# Editing a nanobody against a hemoglobin-like flavoprotein

The target is a hemoglobin-like flavoprotein from Chromatiaceae, possibly just one domain of it.

Target sequence: MTSDDIALVRTSWAQLQPQAEQVGAALYQRMFNDHPELRRLFKGEMDEQAHKLMRMVNRTVDTLDDLTSLNRVIIMMGARHSGYGVEDEDYPKMRNALVATLDTHLGSEFTPETRSAWISVYGELAELMMEGAAS

The site is mostly helical, running from Arg55 to Tyr84 and taking in the chain's end at Ser135. It mixes nonpolar side chains (Val73, Met76, Met77) with arginines (Arg55, Arg59, Arg72, Arg80).

Starting nanobody: QVQLVESGGGLVQAGGSLRLSCAASGYIDDDWAIGWYRQAPGKERELVAGIYLDDGTTYYADSVKGRFTISRDNAKNTVYLQMNSLKPEDTAVYYCAAGDFDETWRFYWGQGTQVTVSS

Predicted starting complex, target first:
Amino acid sequence: MTSDDIALVRTSWAQLQPQAEQVGAALYQRMFNDHPELRRLFKGEMDEQAHKLMRMVNRTVDTLDDLTSLNRVIIMMGARHSGYGVEDEDYPKMRNALVATLDTHLGSEFTPETRSAWISVYGELAELMMEGAAS
Amino acid sequence: QVQLVESGGGLVQAGGSLRLSCAASGYIDDDWAIGWYRQAPGKERELVAGIYLDDGTTYYADSVKGRFTISRDNAKNTVYLQMNSLKPEDTAVYYCAAGDFDETWRFYWGQGTQVTVSS
């Protein structure tokens, strides 16, 4: 990912902060609507899961310019999620739901450049998650 | 507040073994993980192995897979790194870290223990 990608992700994510809870809920609804089989991976209350996801996204976005710190954390998270049953093929499904949710909530602010930046950043993080899973 | 103390480092011949210990004092949340990191001179600190305390999920870097084993003593708040078939490339300061790897990314670090592998 490039410095421009990081800046686009941070700028667009900052615009969503006032509605982070709605974005988290919409992401889960989209994910389960498009890929009902993913429900096997999520246990407990959806509101609590959405809050945890949004805090993790905030932390990840804040850390994008420190790849050493990010690698330390994301690899371990990948190992844990593989233990929950996440498979490599699930990452594109979750990416597509994320991108669609961002498109809906950002509207015209979700430019082709911003979309590409999110896909690039997600792709690098997914590779680290899958490295943890291969352990 | 948590304090971590590494021990078990030393000088060993290539092909030999060492067992590192990471003893934690203070409260350890069951949702935490403990990771072993190493830093060789002129290199960045790298994750070598890790274990989640609630379900025992482990990670090993490719460079140590099959040679290193992470384990825990449930009774003592202690995590071990068994290092077998040691190579000169394993020479580094080894650190343990404990904390929340999933949400807050708050970690406590030990002071490190030196491992030196001679040819």

Residues are numbered sequentially along each chain, not by an antibody scheme. All structures and effects on binding here are a model's predictions, presumably reasonable but unmeasured. Each variant is made from, and compared with, the best design so far, called the incumbent.

## Y52F and E103Y

True or false: the Y52F, E103Y variant would outperform the incumbent.

Prediction: False, it would underperform.

In the incumbent, CDR2's Tyr52 hydrogen-bonds to the backbone of target Met76, and CDR3's Glu103 forms a salt bridge with target Arg55. Phenylalanine lacks the hydroxyl and tyrosine lacks the charge. The variant cannot be placed reliably, and either loss could be responsible.

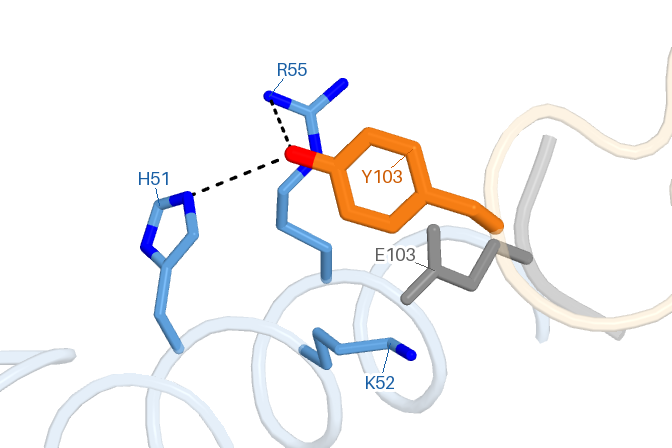
E103Y beside target His51, Lys52 and Arg55, with the old side chain gray, the new one orange and target residues blue. The close-ups each come from a single predicted structure, whose polar contacts are dashed; only those that persist from model to model count as bonds in the text.

## W105E

Should W105E be avoided?

Prediction: Yes, binding drops sharply.

CDR3's Trp105 lies against target Arg59, Thr60, Thr63, Leu70, Val73 and Ile74. With glutamate, no dependable binding mode emerges. A small charged group is probably a poor substitute for a broad ring on this largely uncharged patch.

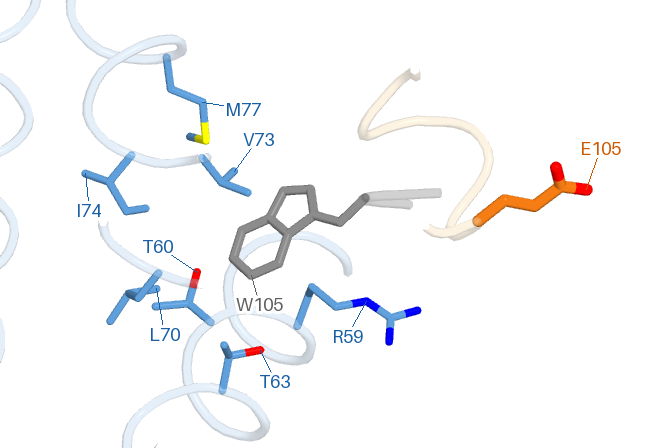
W105E laid onto the earlier design's pose, with target Arg59, Thr60, Thr63, Leu70, Val73, Ile74 and Met77.

## Y52W

Does the Y52W variant bind more tightly or more loosely than the incumbent?

Prediction: More tightly, so it becomes the incumbent.

The binder's Trp52 keeps the hydrogen bond to target Met76's backbone and still rests against Met76 and Arg80. Elsewhere, binder Tyr59 reaches target Glu131, while binder Thr104 loses a backbone hydrogen bond to target Arg59. The larger ring may fit more snugly, though the contacts alone do not explain the gain.

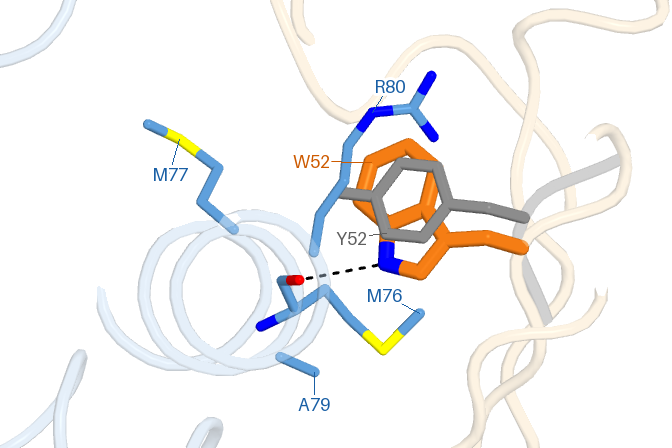
Y52W with target Met76, Met77, Ala79 and Arg80.

## W105F

Does W105F improve recognition of the target?

Prediction: No, recognition worsens.

The binder's Phe105 retains target Arg59 and Val73 but lets go of Thr60, Thr63, Leu70 and Ile74. Being aromatic is apparently not enough: tryptophan's size seems to matter too.

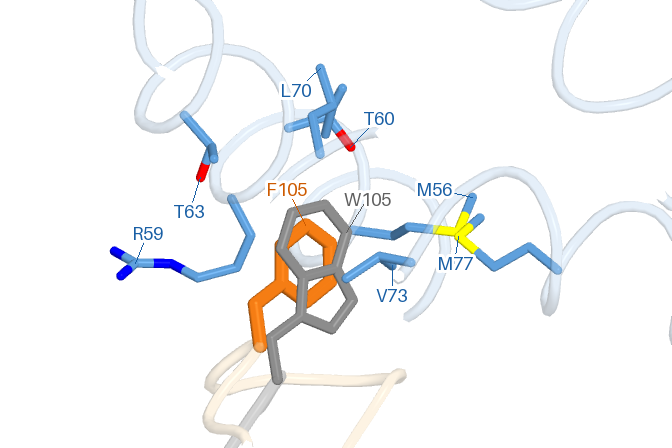
W105F with target Met56, Arg59, Thr60, Thr63, Leu70, Val73 and Met77.

## T58I

True or false: the T58I variant would outperform the incumbent.

Prediction: False, the two would roughly tie.

CDR2's Thr58 only grazes target Ala79 and Ser135, and isoleucine only grazes Ser135. Extra nonpolar bulk probably has little to bury here. The incumbent stays.

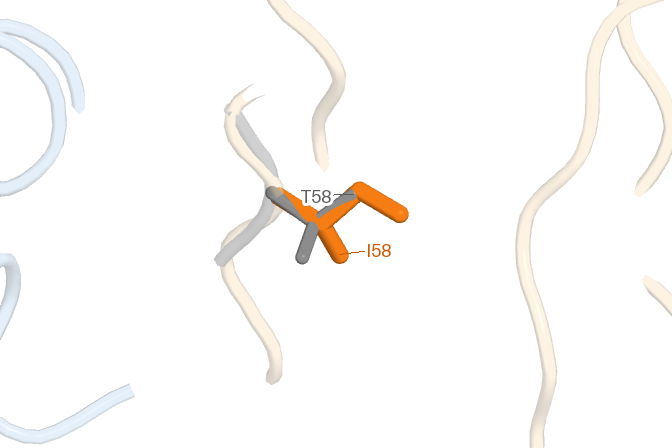
T58I, with no target residue close enough to be drawn.

## Y59R and D102Q

Should the pair Y59R and D102Q be avoided?

Prediction: Yes, binding falls steeply.

CDR2's Tyr59 covers target Ile75, Glu131, Gly132 and Ser135, and hydrogen-bonds to Glu131. CDR3's Asp102 pairs with target Arg80. The edits remove both the ring and the acid, and the model finds no convincing fit. Their separate costs are unknown.

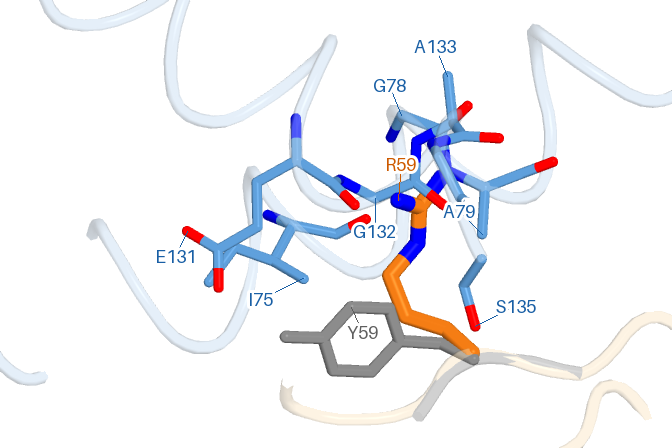
Y59R laid onto the earlier design's pose, with target Ile75, Gly78, Ala79 and Glu131 through Ser135.

## D54V and Y59K

Would the D54V, Y59K variant hold the target more tightly or more loosely?

Prediction: Much more loosely.

CDR2's Asp54 also forms a salt bridge with target Arg80, which valine cannot do, and lysine replaces the flat ring of binder Tyr59. The pose again becomes uncertain. Like the previous variant, this one adds positive charge facing an arginine-rich site, a plausible shared handicap.

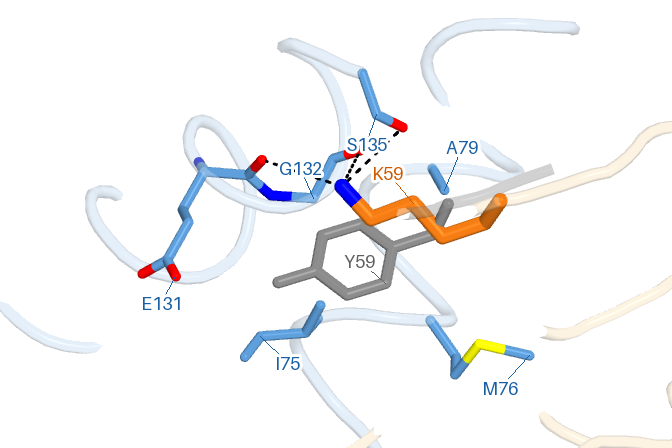
Y59K with target Ile75, Met76, Ala79, Glu131, Gly132 and Ser135.

## W52R, F101L and D102E

Do W52R, F101L and D102E together improve recognition?

Prediction: No, recognition is far poorer.

The binder's Trp52 and CDR3's Phe101 both contact target Met76, and both rings are removed. The new arginine may also repel target Arg80, while glutamate lengthens the acid that paired with it. No trustworthy pose results, and no single edit can be blamed.

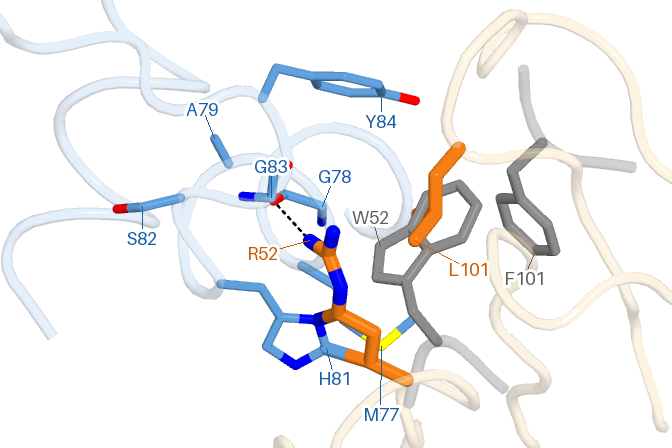
W52R and F101L with target Met77 through Tyr84.

## G99N and F101Y

True or false: the G99N, F101Y variant would outperform the incumbent.

Prediction: True, and it becomes the incumbent.

In CDR3, Phe101 met only target Met76, whereas Tyr101 spans Val73, Met76 and Met77. Binder Gly99 had no lasting contact, and Asn99 just brushes target Val73. Binder Arg45 and Phe107 gain contacts with target Arg72, while binder Glu44 loses its hydrogen bond to target Thr68. Wider nonpolar coverage may explain the gain, but the edits share the credit.

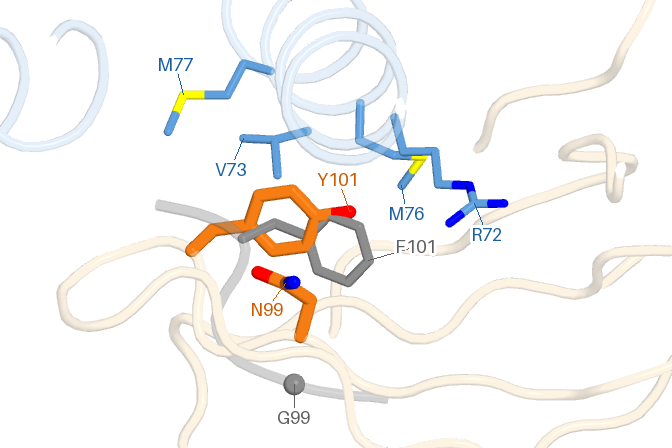
F101Y and G99N with target Arg72, Val73, Met76 and Met77.

## D54R, Y101D and T104S

Should the combination D54R, Y101D and T104S be avoided?

Prediction: Yes, binding weakens greatly.

D54R reverses the charge of a partner of target Arg80, and Y101D puts an acid where a ring covered target valine and methionines. Either seems likelier to hurt than trimming binder Thr104, which scarcely reaches target Arg59. The variant's placement is too uncertain to tell.

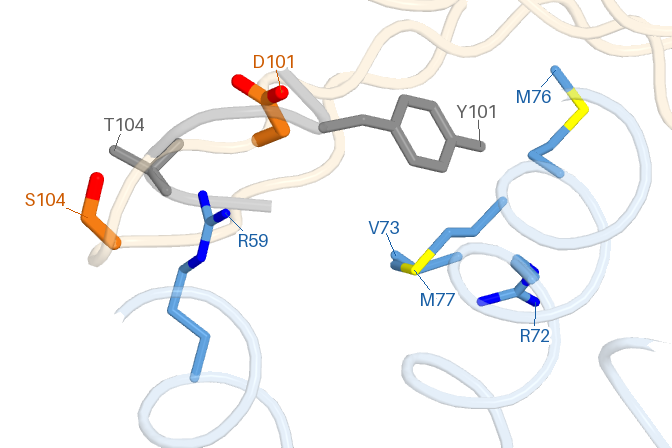
Y101D and T104S with target Arg59, Arg72, Val73, Met76 and Met77.

## W105E and F107W

Does the W105E, F107W variant bind more tightly or more loosely?

Prediction: More loosely.

The binder's Glu105 makes no lasting contact, giving up tryptophan's hold on target Arg59, Thr60, Thr63, Val73 and Met77. Nearby in CDR3, Trp107 keeps target Val73 but loses Arg72. The drop is milder than for W105E alone, but the incumbent has changed since, so F107W cannot be called a rescue.

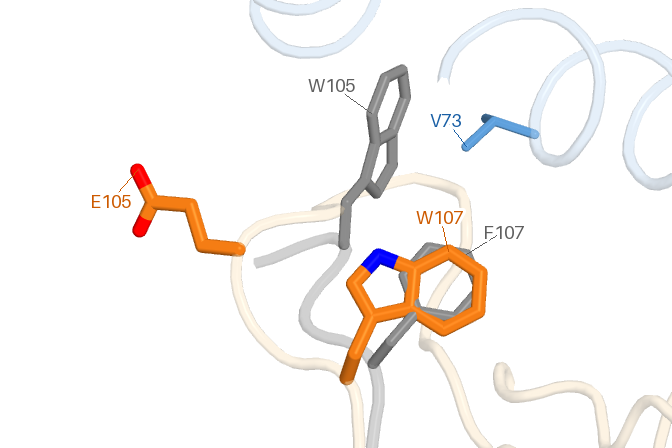
W105E and F107W with target Val73, the old binder laid onto the new pose.

## T104N

Does T104N improve recognition of the target?

Prediction: No, recognition is essentially unaffected.

Threonine and asparagine at this CDR3 position both merely skim target Arg59, so the swap has little to change. The incumbent stays.

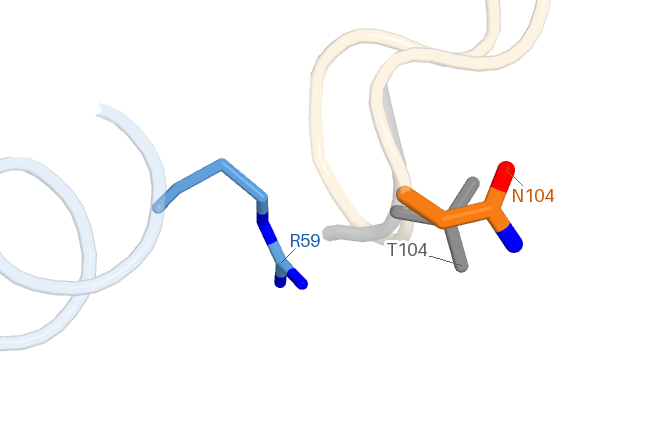
T104N with target Arg59.

## D29S, D55E and T57I

True or false: the D29S, D55E, T57I variant would outperform the incumbent.

Prediction: True, so all three edits carry forward.

CDR2's Asp55 had no stable contact, but the longer Glu55 forms a salt bridge with target Arg80 and a hydrogen bond with Tyr84. Binder Ile57 sits against target Arg80 and Gly83, where threonine met Ala79. CDR1's position 29 stays out of contact.

Binder Asp54 loses its bridge to Arg80, and binder Asp102 gains one to target Arg55. The CDR2 edits are the likelier contributors, though neither is tested alone.

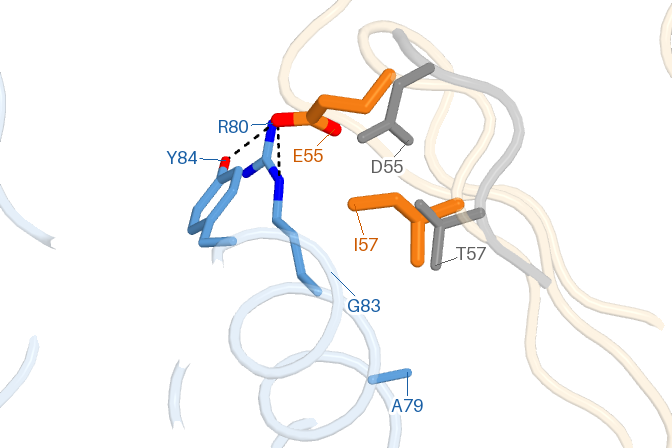
T57I and D55E with target Ala79, Arg80, Gly83 and Tyr84.

## E103Y and T104N

Should the pair E103Y and T104N be avoided?

Prediction: Not necessarily; it is about neutral, and the incumbent stays.

Binder position 103 now hydrogen-bonds to target Arg59 through its backbone, which tyrosine does equally well, and position 104 remains peripheral. Binder Tyr101 trades its contact with target Met76 for a hydrogen bond to Val73's backbone. Unlike in the first variant, E103Y has no salt bridge to break.

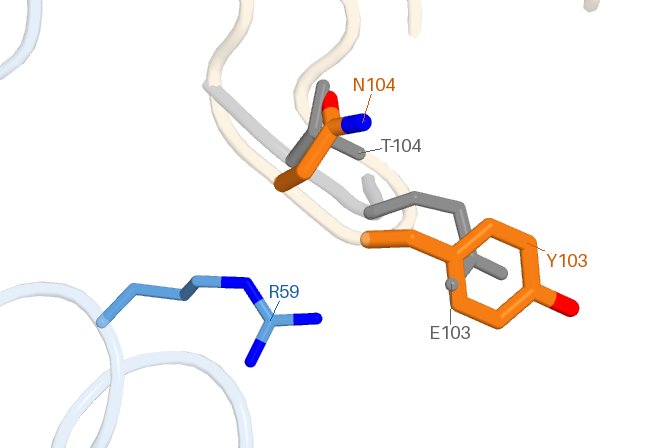
E103Y and T104N with target Arg59.

## W52D

Would the W52D variant bind more tightly or more loosely than the incumbent?

Prediction: Far more loosely.

The binder's Asp52 gains a salt bridge with target Arg80 but forfeits tryptophan's contacts with Met76 and Met77, including the hydrogen bond. Binder Leu47 also loses target Met76, and binder Glu55 loses Arg80. One salt bridge thus appears to displace another while leaving the methionines less covered.

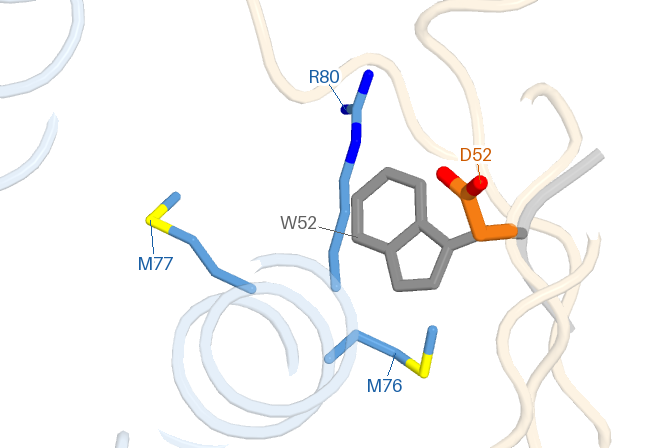
W52D with target Met76, Met77 and Arg80.

## What this target wants

The best design carries D29S, Y52W, D55E, T57I, G99N and F101Y. It is predicted to bind far better than the start, with moderate confidence in its interface.

Final sequence: QVQLVESGGGLVQAGGSLRLSCAASGYISDDWAIGWYRQAPGKERELVAGIWLDEGITYYADSVKGRFTISRDNAKNTVYLQMNSLKPEDTAVYYCAANDYDETWRFYWGQGTQVTVSS

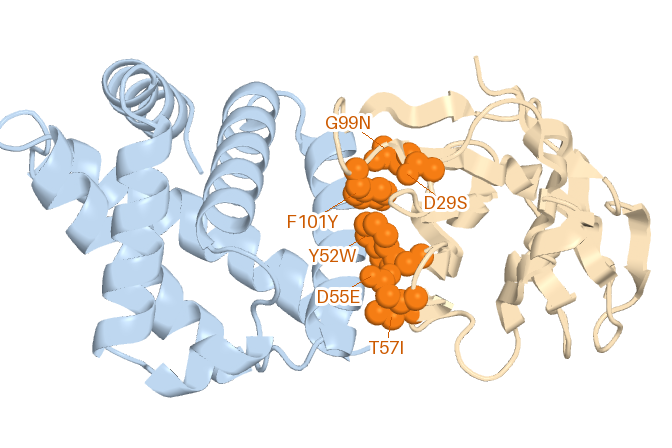
The final complex, with the target pale blue, the binder pale orange and side chains that differ from the start as orange spheres.

The predictions favor large aromatics over the target's nonpolar surface. Binder Trp52 covers target Met76 and Met77 and donates a hydrogen bond, Tyr101 spans those methionines and Val73, and Trp105 lies across Arg59, Thr60 and Val73. Binder Tyr59 covers target Ile75 and the chain's end, although it was never edited alone.

Around these rings, the predictions favor acids that reach the arginines: binder Glu55 and Asp31 for target Arg80, and binder Asp102 for target Arg55. Binder Ile57 adds nonpolar contact beside Arg80. Binder positions 58 and 104, and 103 in the later design, tolerate the swaps tried.

The predictions argue against shrinking Trp105, replacing interface rings with charged side chains, and combinations that bring positive charge toward Arg80. On this surface, a new salt bridge is not expected to repay the loss of a well-placed ring.